# A nanobody against a Halanaerobium PD-(D/E)XK nuclease superfamily protein

The starting design is a 113-residue nanobody (VHH) that sits across strands, loops and a helix of its target, a PD-(D/E)XK nuclease superfamily protein from Halanaerobium. Nothing here was measured in an experiment: both the structures and the effects on binding are computed predictions.

Target sequence, possibly a single domain: MTEAEMVKICYDKFKVNNNYKNIIREVPFLSRSIDMVLVTHKNEIVSIEFKLKNWKQAIKQALDHKNGADRAYICMPEPPTGFNKLFIEELKERGIGLIEFNPADDAINFIIEAEKNDNRWFPNINSLKDIVNRIANKKIFAI

Starting nanobody: QVQLVESGGGLVQPGRSLRLSCAASGYTISHRQAAWYRQAPGKQRELVASIWSEILIYYADSVKGRFTISRDNGKNTVYLQMNSLKPEDTAVYYCNVNQNKYWGQGTQVTVSS

Residues are numbered sequentially along each chain, not by an antibody scheme. CDR2 supplies much of the interface. Its Trp52 lies against target Lys13, Phe14, Asn19, Ile108 and Phe110, and its Ser50, Trp52 and Leu56 all hydrogen-bond to target Asn19. In CDR1, His31 bonds to the backbone of target Phe110, and Arg32 forms a salt bridge with target Asp105. CDR3 reaches target Lys13 through Gln99.

Each variant is made from, and compared with, the best design so far, called the template.

## CDR2 against the target's strands

Ile55Leu with Leu56Pro is predicted to impair binding severely. In the template, Ile55 rests on target Arg71 and Tyr73, while Leu56 touches target Asn19, Leu38 and Phe110 and bonds to Asn19 through its backbone. The variant cannot be placed reliably on the target. Proline restricts the backbone and lacks an amide hydrogen, so it may distort the loop, but its effect cannot be separated from that of Ile55Leu.

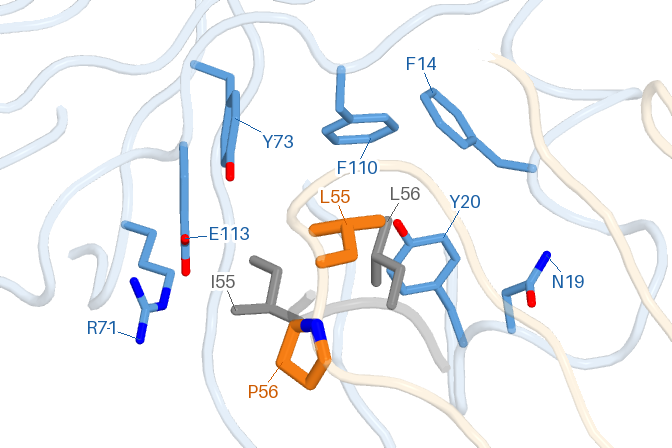
Ile55Leu and Leu56Pro near target Asn19, Arg71, Tyr73 and Phe110, with old side chains in gray, new ones in orange and target residues in blue. Throughout, dashed lines are the polar contacts of just the one model drawn; only those that persist from model to model count as bonds in the text.

## The CDR3 edge

Lys101Asn is predicted to leave binding about the same. The lysine only grazes target Asp105, and the asparagine is similarly peripheral to target Lys13 and Asp105. There seems to be little interaction to lose, and the change is not kept.

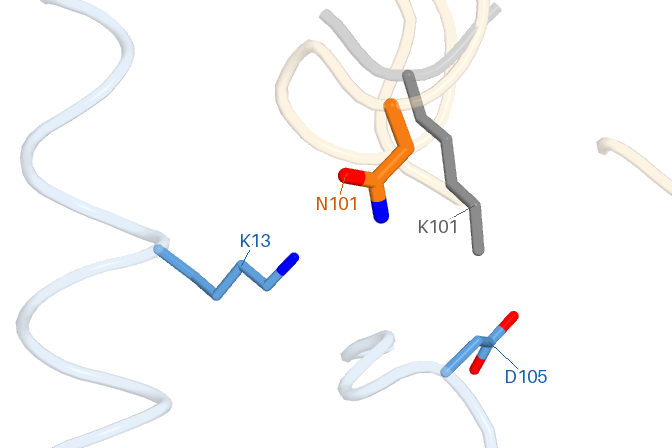
Lys101Asn beside target Lys13 and Asp105.

Asn98Asp likewise has no appreciable effect on the predicted stability of the complex. Glancing contacts with target Lys13, Asp105, Asp106 and Ala107 give way to an equally faint one with target Asn109. The new charge finds no partner, and the starting design remains the template.

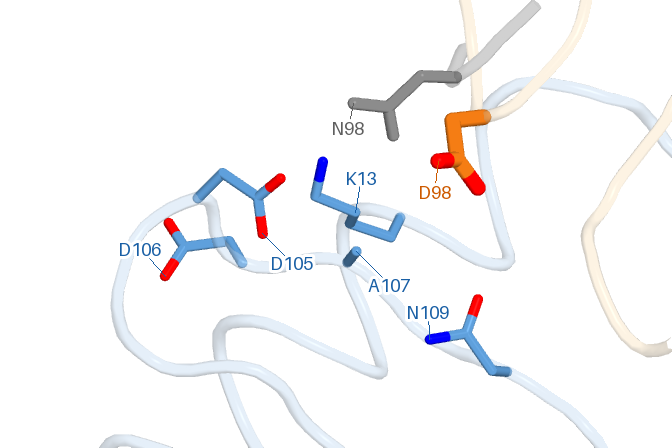
Asn98Asp near target Lys13, Asp105, Asp106, Ala107 and Asn109.

## CDR2 between target Asn19 and Phe110

Ser53Gly is predicted to destabilize the complex. The binder's serine lies against target Phe110, whereas the glycine variant has no dependable placement. Removing the side chain may both sacrifice that contact and make the loop too flexible.

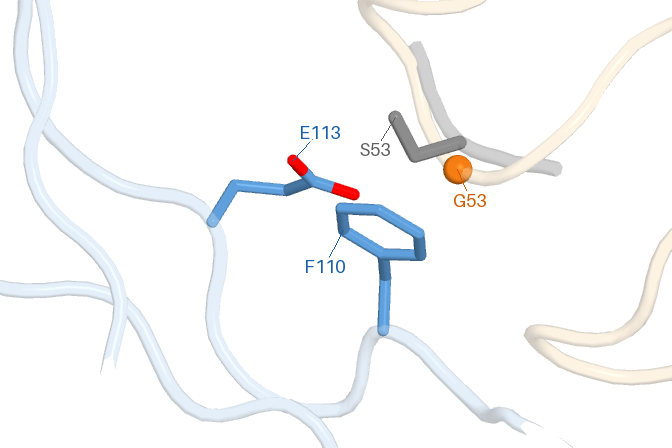
Ser53Gly beside target Phe110 and Glu113.

Together, Trp52Glu and Leu56Phe are predicted to improve binding greatly. Glu52 gives up most of the tryptophan's broad contact, but stays against target Asn19 and gains packing and a hydrogen bond with target Tyr20. Where the leucine touched target Asn19, Leu38 and Phe110, Phe56 lies among target Tyr20, Thr40, Val46, Tyr73 and Phe110. Nearby, binder Ser53 gains a hydrogen bond to target Glu113, and binder Ile55 trades target Tyr73 for Glu113.

A phenyl ring plausibly suits this largely aromatic and aliphatic pocket, and a slimmer residue at 52 may let the loop settle toward it. Neither change is tested alone, so the credit belongs to the pair. Both enter the template.

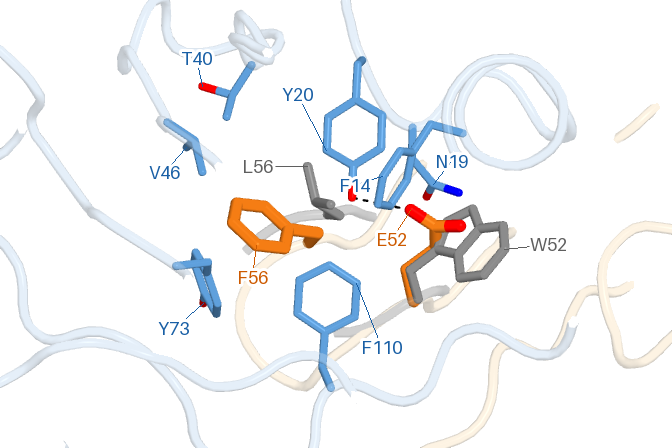
Trp52Glu and Leu56Phe among target Phe14, Asn19, Tyr20, Thr40, Val46, Tyr73 and Phe110.

On this new template, Ser50Arg with Tyr58Asn is predicted to destabilize the complex markedly. Binder Ser50 and Tyr58 line the target's run of Asn17, Asn18 and Asn19, hydrogen-bonding to Asn19 and Asn18 respectively. Their replacements bond to the backbone of that loop, but the tyrosine's packing on target Asn18 disappears. Binder Leu47 also leaves target Asn17, and binder Arg32 and Asn98 lose hydrogen bonds to target Asn109 and Lys13 respectively. The new local bonds appear to come at the expense of the wider fit.

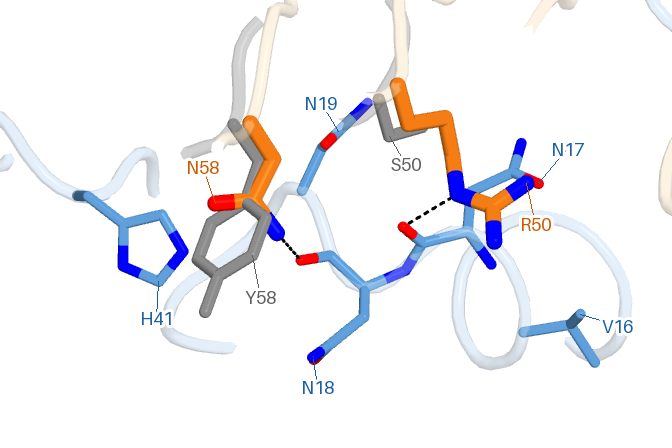
Ser50Arg and Tyr58Asn along target Val16, Asn17, Asn18 and Asn19.

## CDR2 and CDR3 around target Lys13

Restoring the tryptophan with Glu52Trp, alongside Gln99Leu, is predicted to impair binding strongly. Trp52 recovers its original packing partners, but the hydrogen bond to target Tyr20 is gone, and binder Phe56 shifts from target Tyr20 to Leu38. Leu99 still touches target Lys13 and Val16 but cannot reproduce the glutamine's hydrogen bond to Lys13, and binder Asn98 loses its bonds to that lysine too. Either site could account for the loss. Phe56 evidently does not secure a favorable prediction regardless of its surroundings.

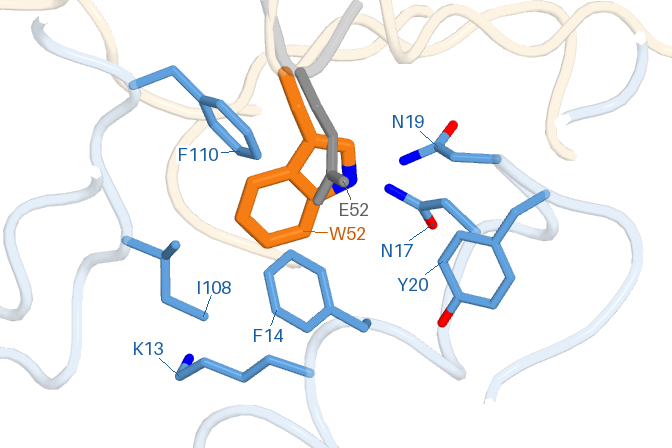
Glu52Trp among target Lys13, Phe14, Asn19, Tyr20, Ile108 and Phe110.

The pairing of Ile57Tyr and Asn98Tyr is predicted to destabilize the complex substantially. Binder Ile57 scarcely meets the target, and its replacement gains a hydrogen bond to target Lys42. Binder Tyr98 preserves the asparagine's contact with target Ala107 and its bond to the backbone of target Asp105, but loses the hydrogen bonds to target Lys13. Binder Tyr58 also stops packing against target Asn19. A bulky ring at 98 may fit poorly in a compact polar network, though the change at 57 could contribute.

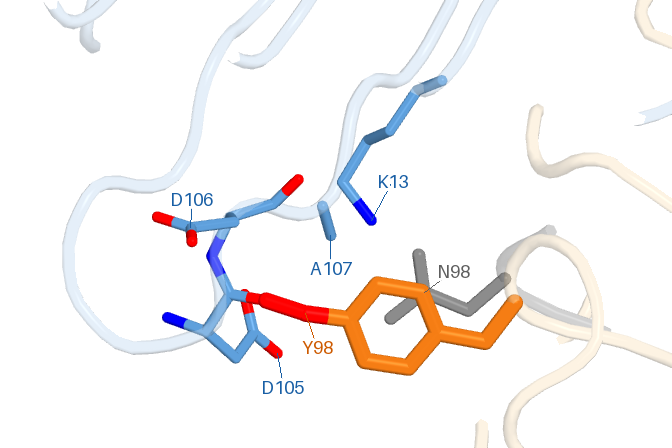
Asn98Tyr near target Lys13, Asp105, Asp106 and Ala107.

## The tip of CDR2

Ser53Pro with Phe56Lys is predicted to impair binding severely. The template's Ser53 touches target Phe110 and bonds to target Glu113, while its Phe56 occupies the pocket beside target Tyr20. No trustworthy arrangement emerges for the variant, so any explanation rests on chemistry. Proline removes the hydroxyl and constrains the turn, and lysine would bring a charge into mostly nonpolar surroundings.

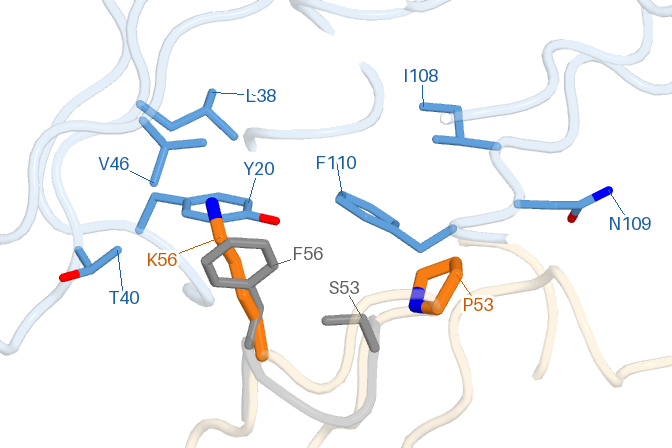
Ser53Pro and Phe56Lys, with the variant laid onto the template's pose, near target Tyr20, Thr40, Val46 and Phe110.

Combining Ser53Thr with Ile55Gly is predicted to destabilize the complex greatly. Thr53 remains against target Phe110 but, despite its hydroxyl, does not bond to target Glu113. Gly55 retains none of the isoleucine's packing on target Arg71 and Glu113. Those charged side chains have hydrocarbon stems that can support a nonpolar neighbor, so lost packing, the lost bond and a looser turn may all play a part.

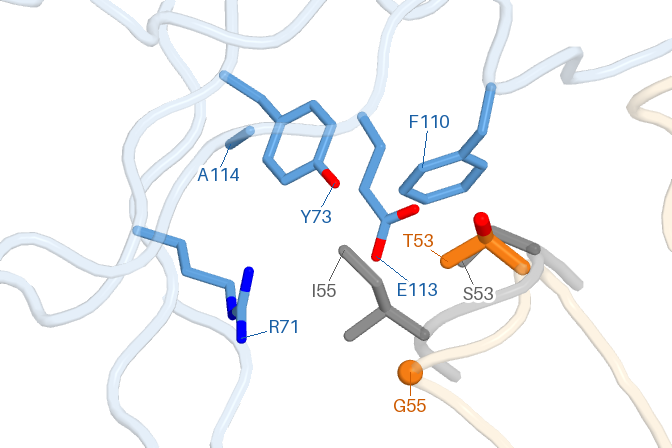
Ser53Thr and Ile55Gly near target Arg71, Tyr73, Phe110 and Glu113.

## CDR1 along the target's Phe110 strand

His31Asn is predicted to improve binding. Both residues make a backbone-to-backbone hydrogen bond with target Phe110 and touch target Ile111. The asparagine drops the histidine's additional bond to the Phe110 backbone and packs against that residue instead. The smaller side chain may sit more comfortably along the strand, which would make fit more valuable here than the extra bond. Asn31 joins Glu52 and Phe56 in the template.

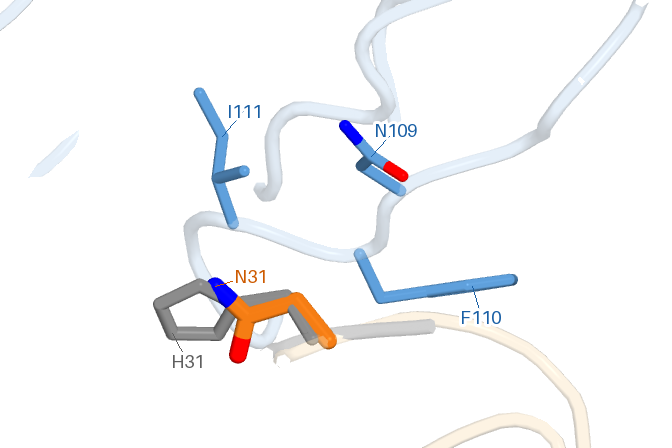
His31Asn beside target Asn109, Phe110 and Ile111.

One position earlier, Ser30His is predicted neither to stabilize nor to destabilize the complex appreciably. The serine only brushes target Asn109, and the histidine makes no persistent contact, consistent with a position outside the working interface. The template keeps its serine.

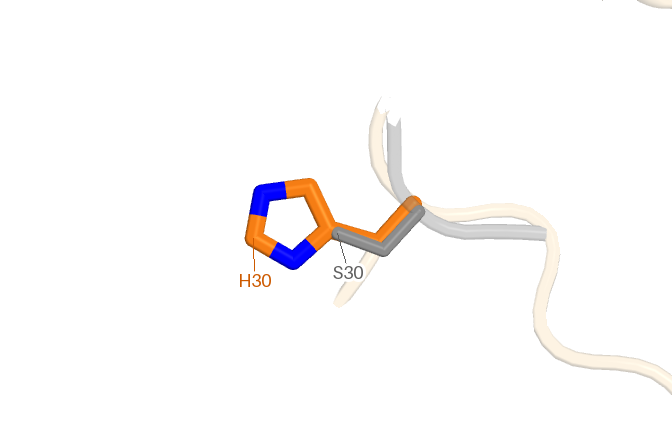
Ser30His, with no target residue close enough to be drawn.

## In and around the loop facing target Glu113

Ser53Asp is predicted to impair binding sharply. The aspartate still touches target Phe110, but replaces the serine's hydrogen bond to target Glu113 with a negative charge close to that carboxylate. Binder Glu54 loses its backbone bond to the same glutamate, and binder Tyr58 loses its bond to target Asn18 and its packing on target Asn19. Charge repulsion is the likely cause, with effects that spread along CDR2.

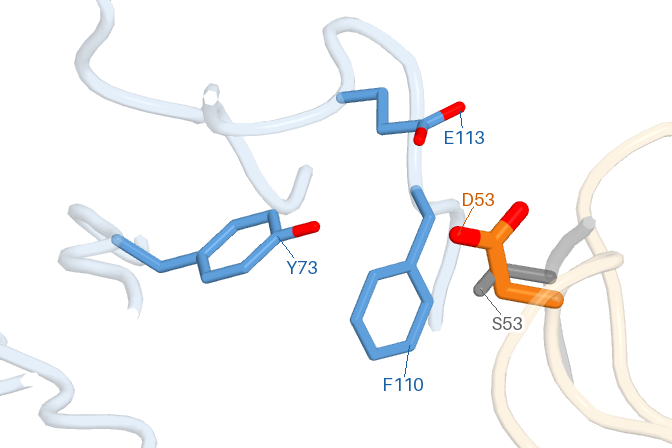
Ser53Asp near target Tyr73, Phe110 and Glu113.

With Ile51Leu, predicted binding is essentially unchanged. The isoleucine has only marginal contact with target Asn19, and the leucine has no lasting contact at all. The exchange of similar hydrophobic residues seems tolerated, but it is not carried forward.

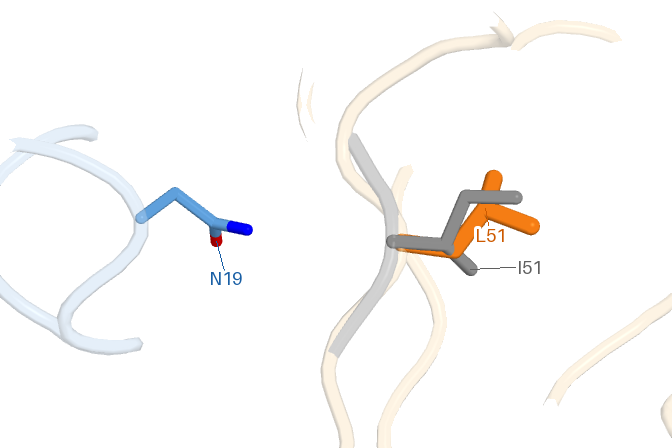
Ile51Leu near target Asn19.

The charge reversal Glu54Arg is predicted to destabilize the complex. Both residues bond to target Glu113 through the binder's backbone, and the arginine forms no salt bridge despite its complementary charge. The contacts do not explain the loss.

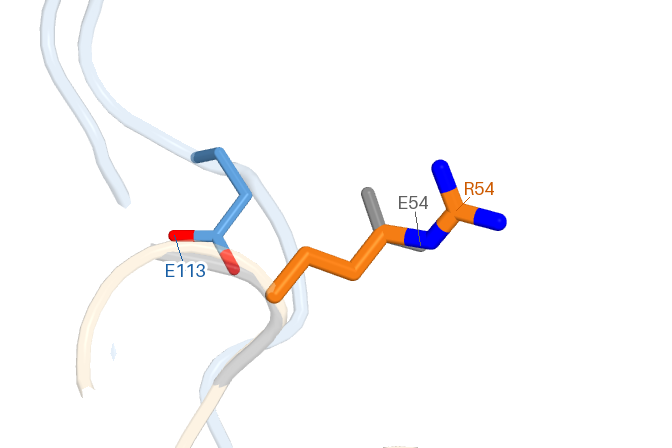
Glu54Arg beside target Glu113.

Ala34Met with Ile55Val is predicted to impair binding greatly. Binder position 34 has no stable contact with the target in either form, and Val55 keeps the isoleucine's partners, target Arg71 and Glu113. The losses appear in CDR1, where Asn31 no longer packs against target Phe110, Arg32 leaves target Ala107, and Gln33 loses a hydrogen bond to target Asn17. The larger methionine may displace CDR1 from within the nanobody, although the shorter side chain at 55 cannot be ruled out as a cause.

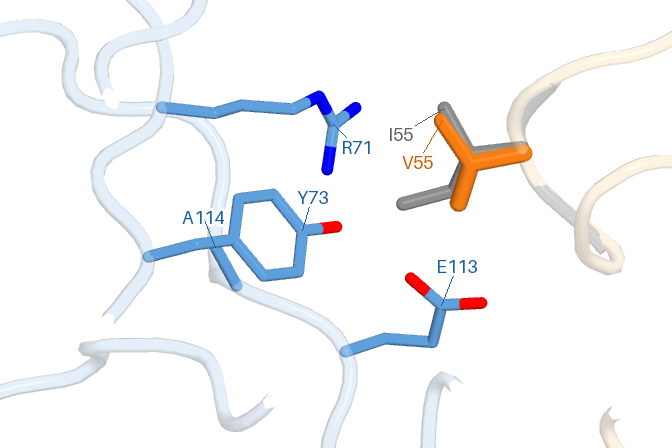
Ile55Val near target Arg71, Tyr73, Glu113 and Ala114.

## The whole interface

The best design overall carries His31Asn, Trp52Glu and Leu56Phe. Together these changes are predicted to improve binding greatly over the starting design, and the interface is modelled with confidence.

Final nanobody: QVQLVESGGGLVQPGRSLRLSCAASGYTISNRQAAWYRQAPGKQRELVASIESEIFIYYADSVKGRFTISRDNGKNTVYLQMNSLKPEDTAVYYCNVNQNKYWGQGTQVTVSS

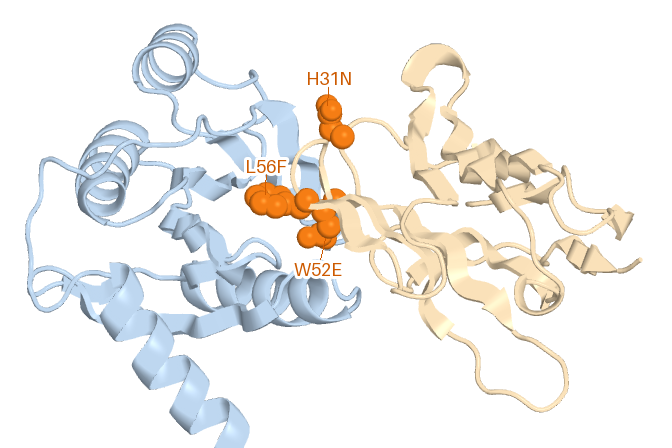
The whole final complex, with the target in pale blue, the binder in pale orange and the side chains changed by His31Asn, Trp52Glu and Leu56Phe as orange spheres.

The predictions favor a binder anchored by CDR2. An aromatic Phe56 sits among target Tyr20, Thr40, Val46, Tyr73 and Phe110, paired with a Glu52 that hydrogen-bonds to target Tyr20. Position 53 does best with a small, neutral serine able to bond to target Glu113. Glutamate is preferred to arginine at 54, and isoleucine remains the choice at 55, although its replacements are tested only alongside other changes.

Around this center, the predictions favor polar side chains that fit closely. Binder Asn31 lies along the target's Phe110 strand, binder Ser50 and Tyr58 hold the target's asparagine loop, and binder Asn98 and Gln99 offer amides to target Lys13. The evidence for the latter two pairs comes from combined changes. The substitutions tried at binder positions 30, 51 and 101 make little difference.

The clearest things to avoid are a negative charge or glycine at binder position 53 and arginine at 54. Paired changes also argue, less directly, against proline in the CDR2 turn, lysine at 56, a shortened side chain at 55, and added bulk at 34, 50 or 98. In these models, a new hydrogen bond is seldom worth a disturbance to the surrounding fit.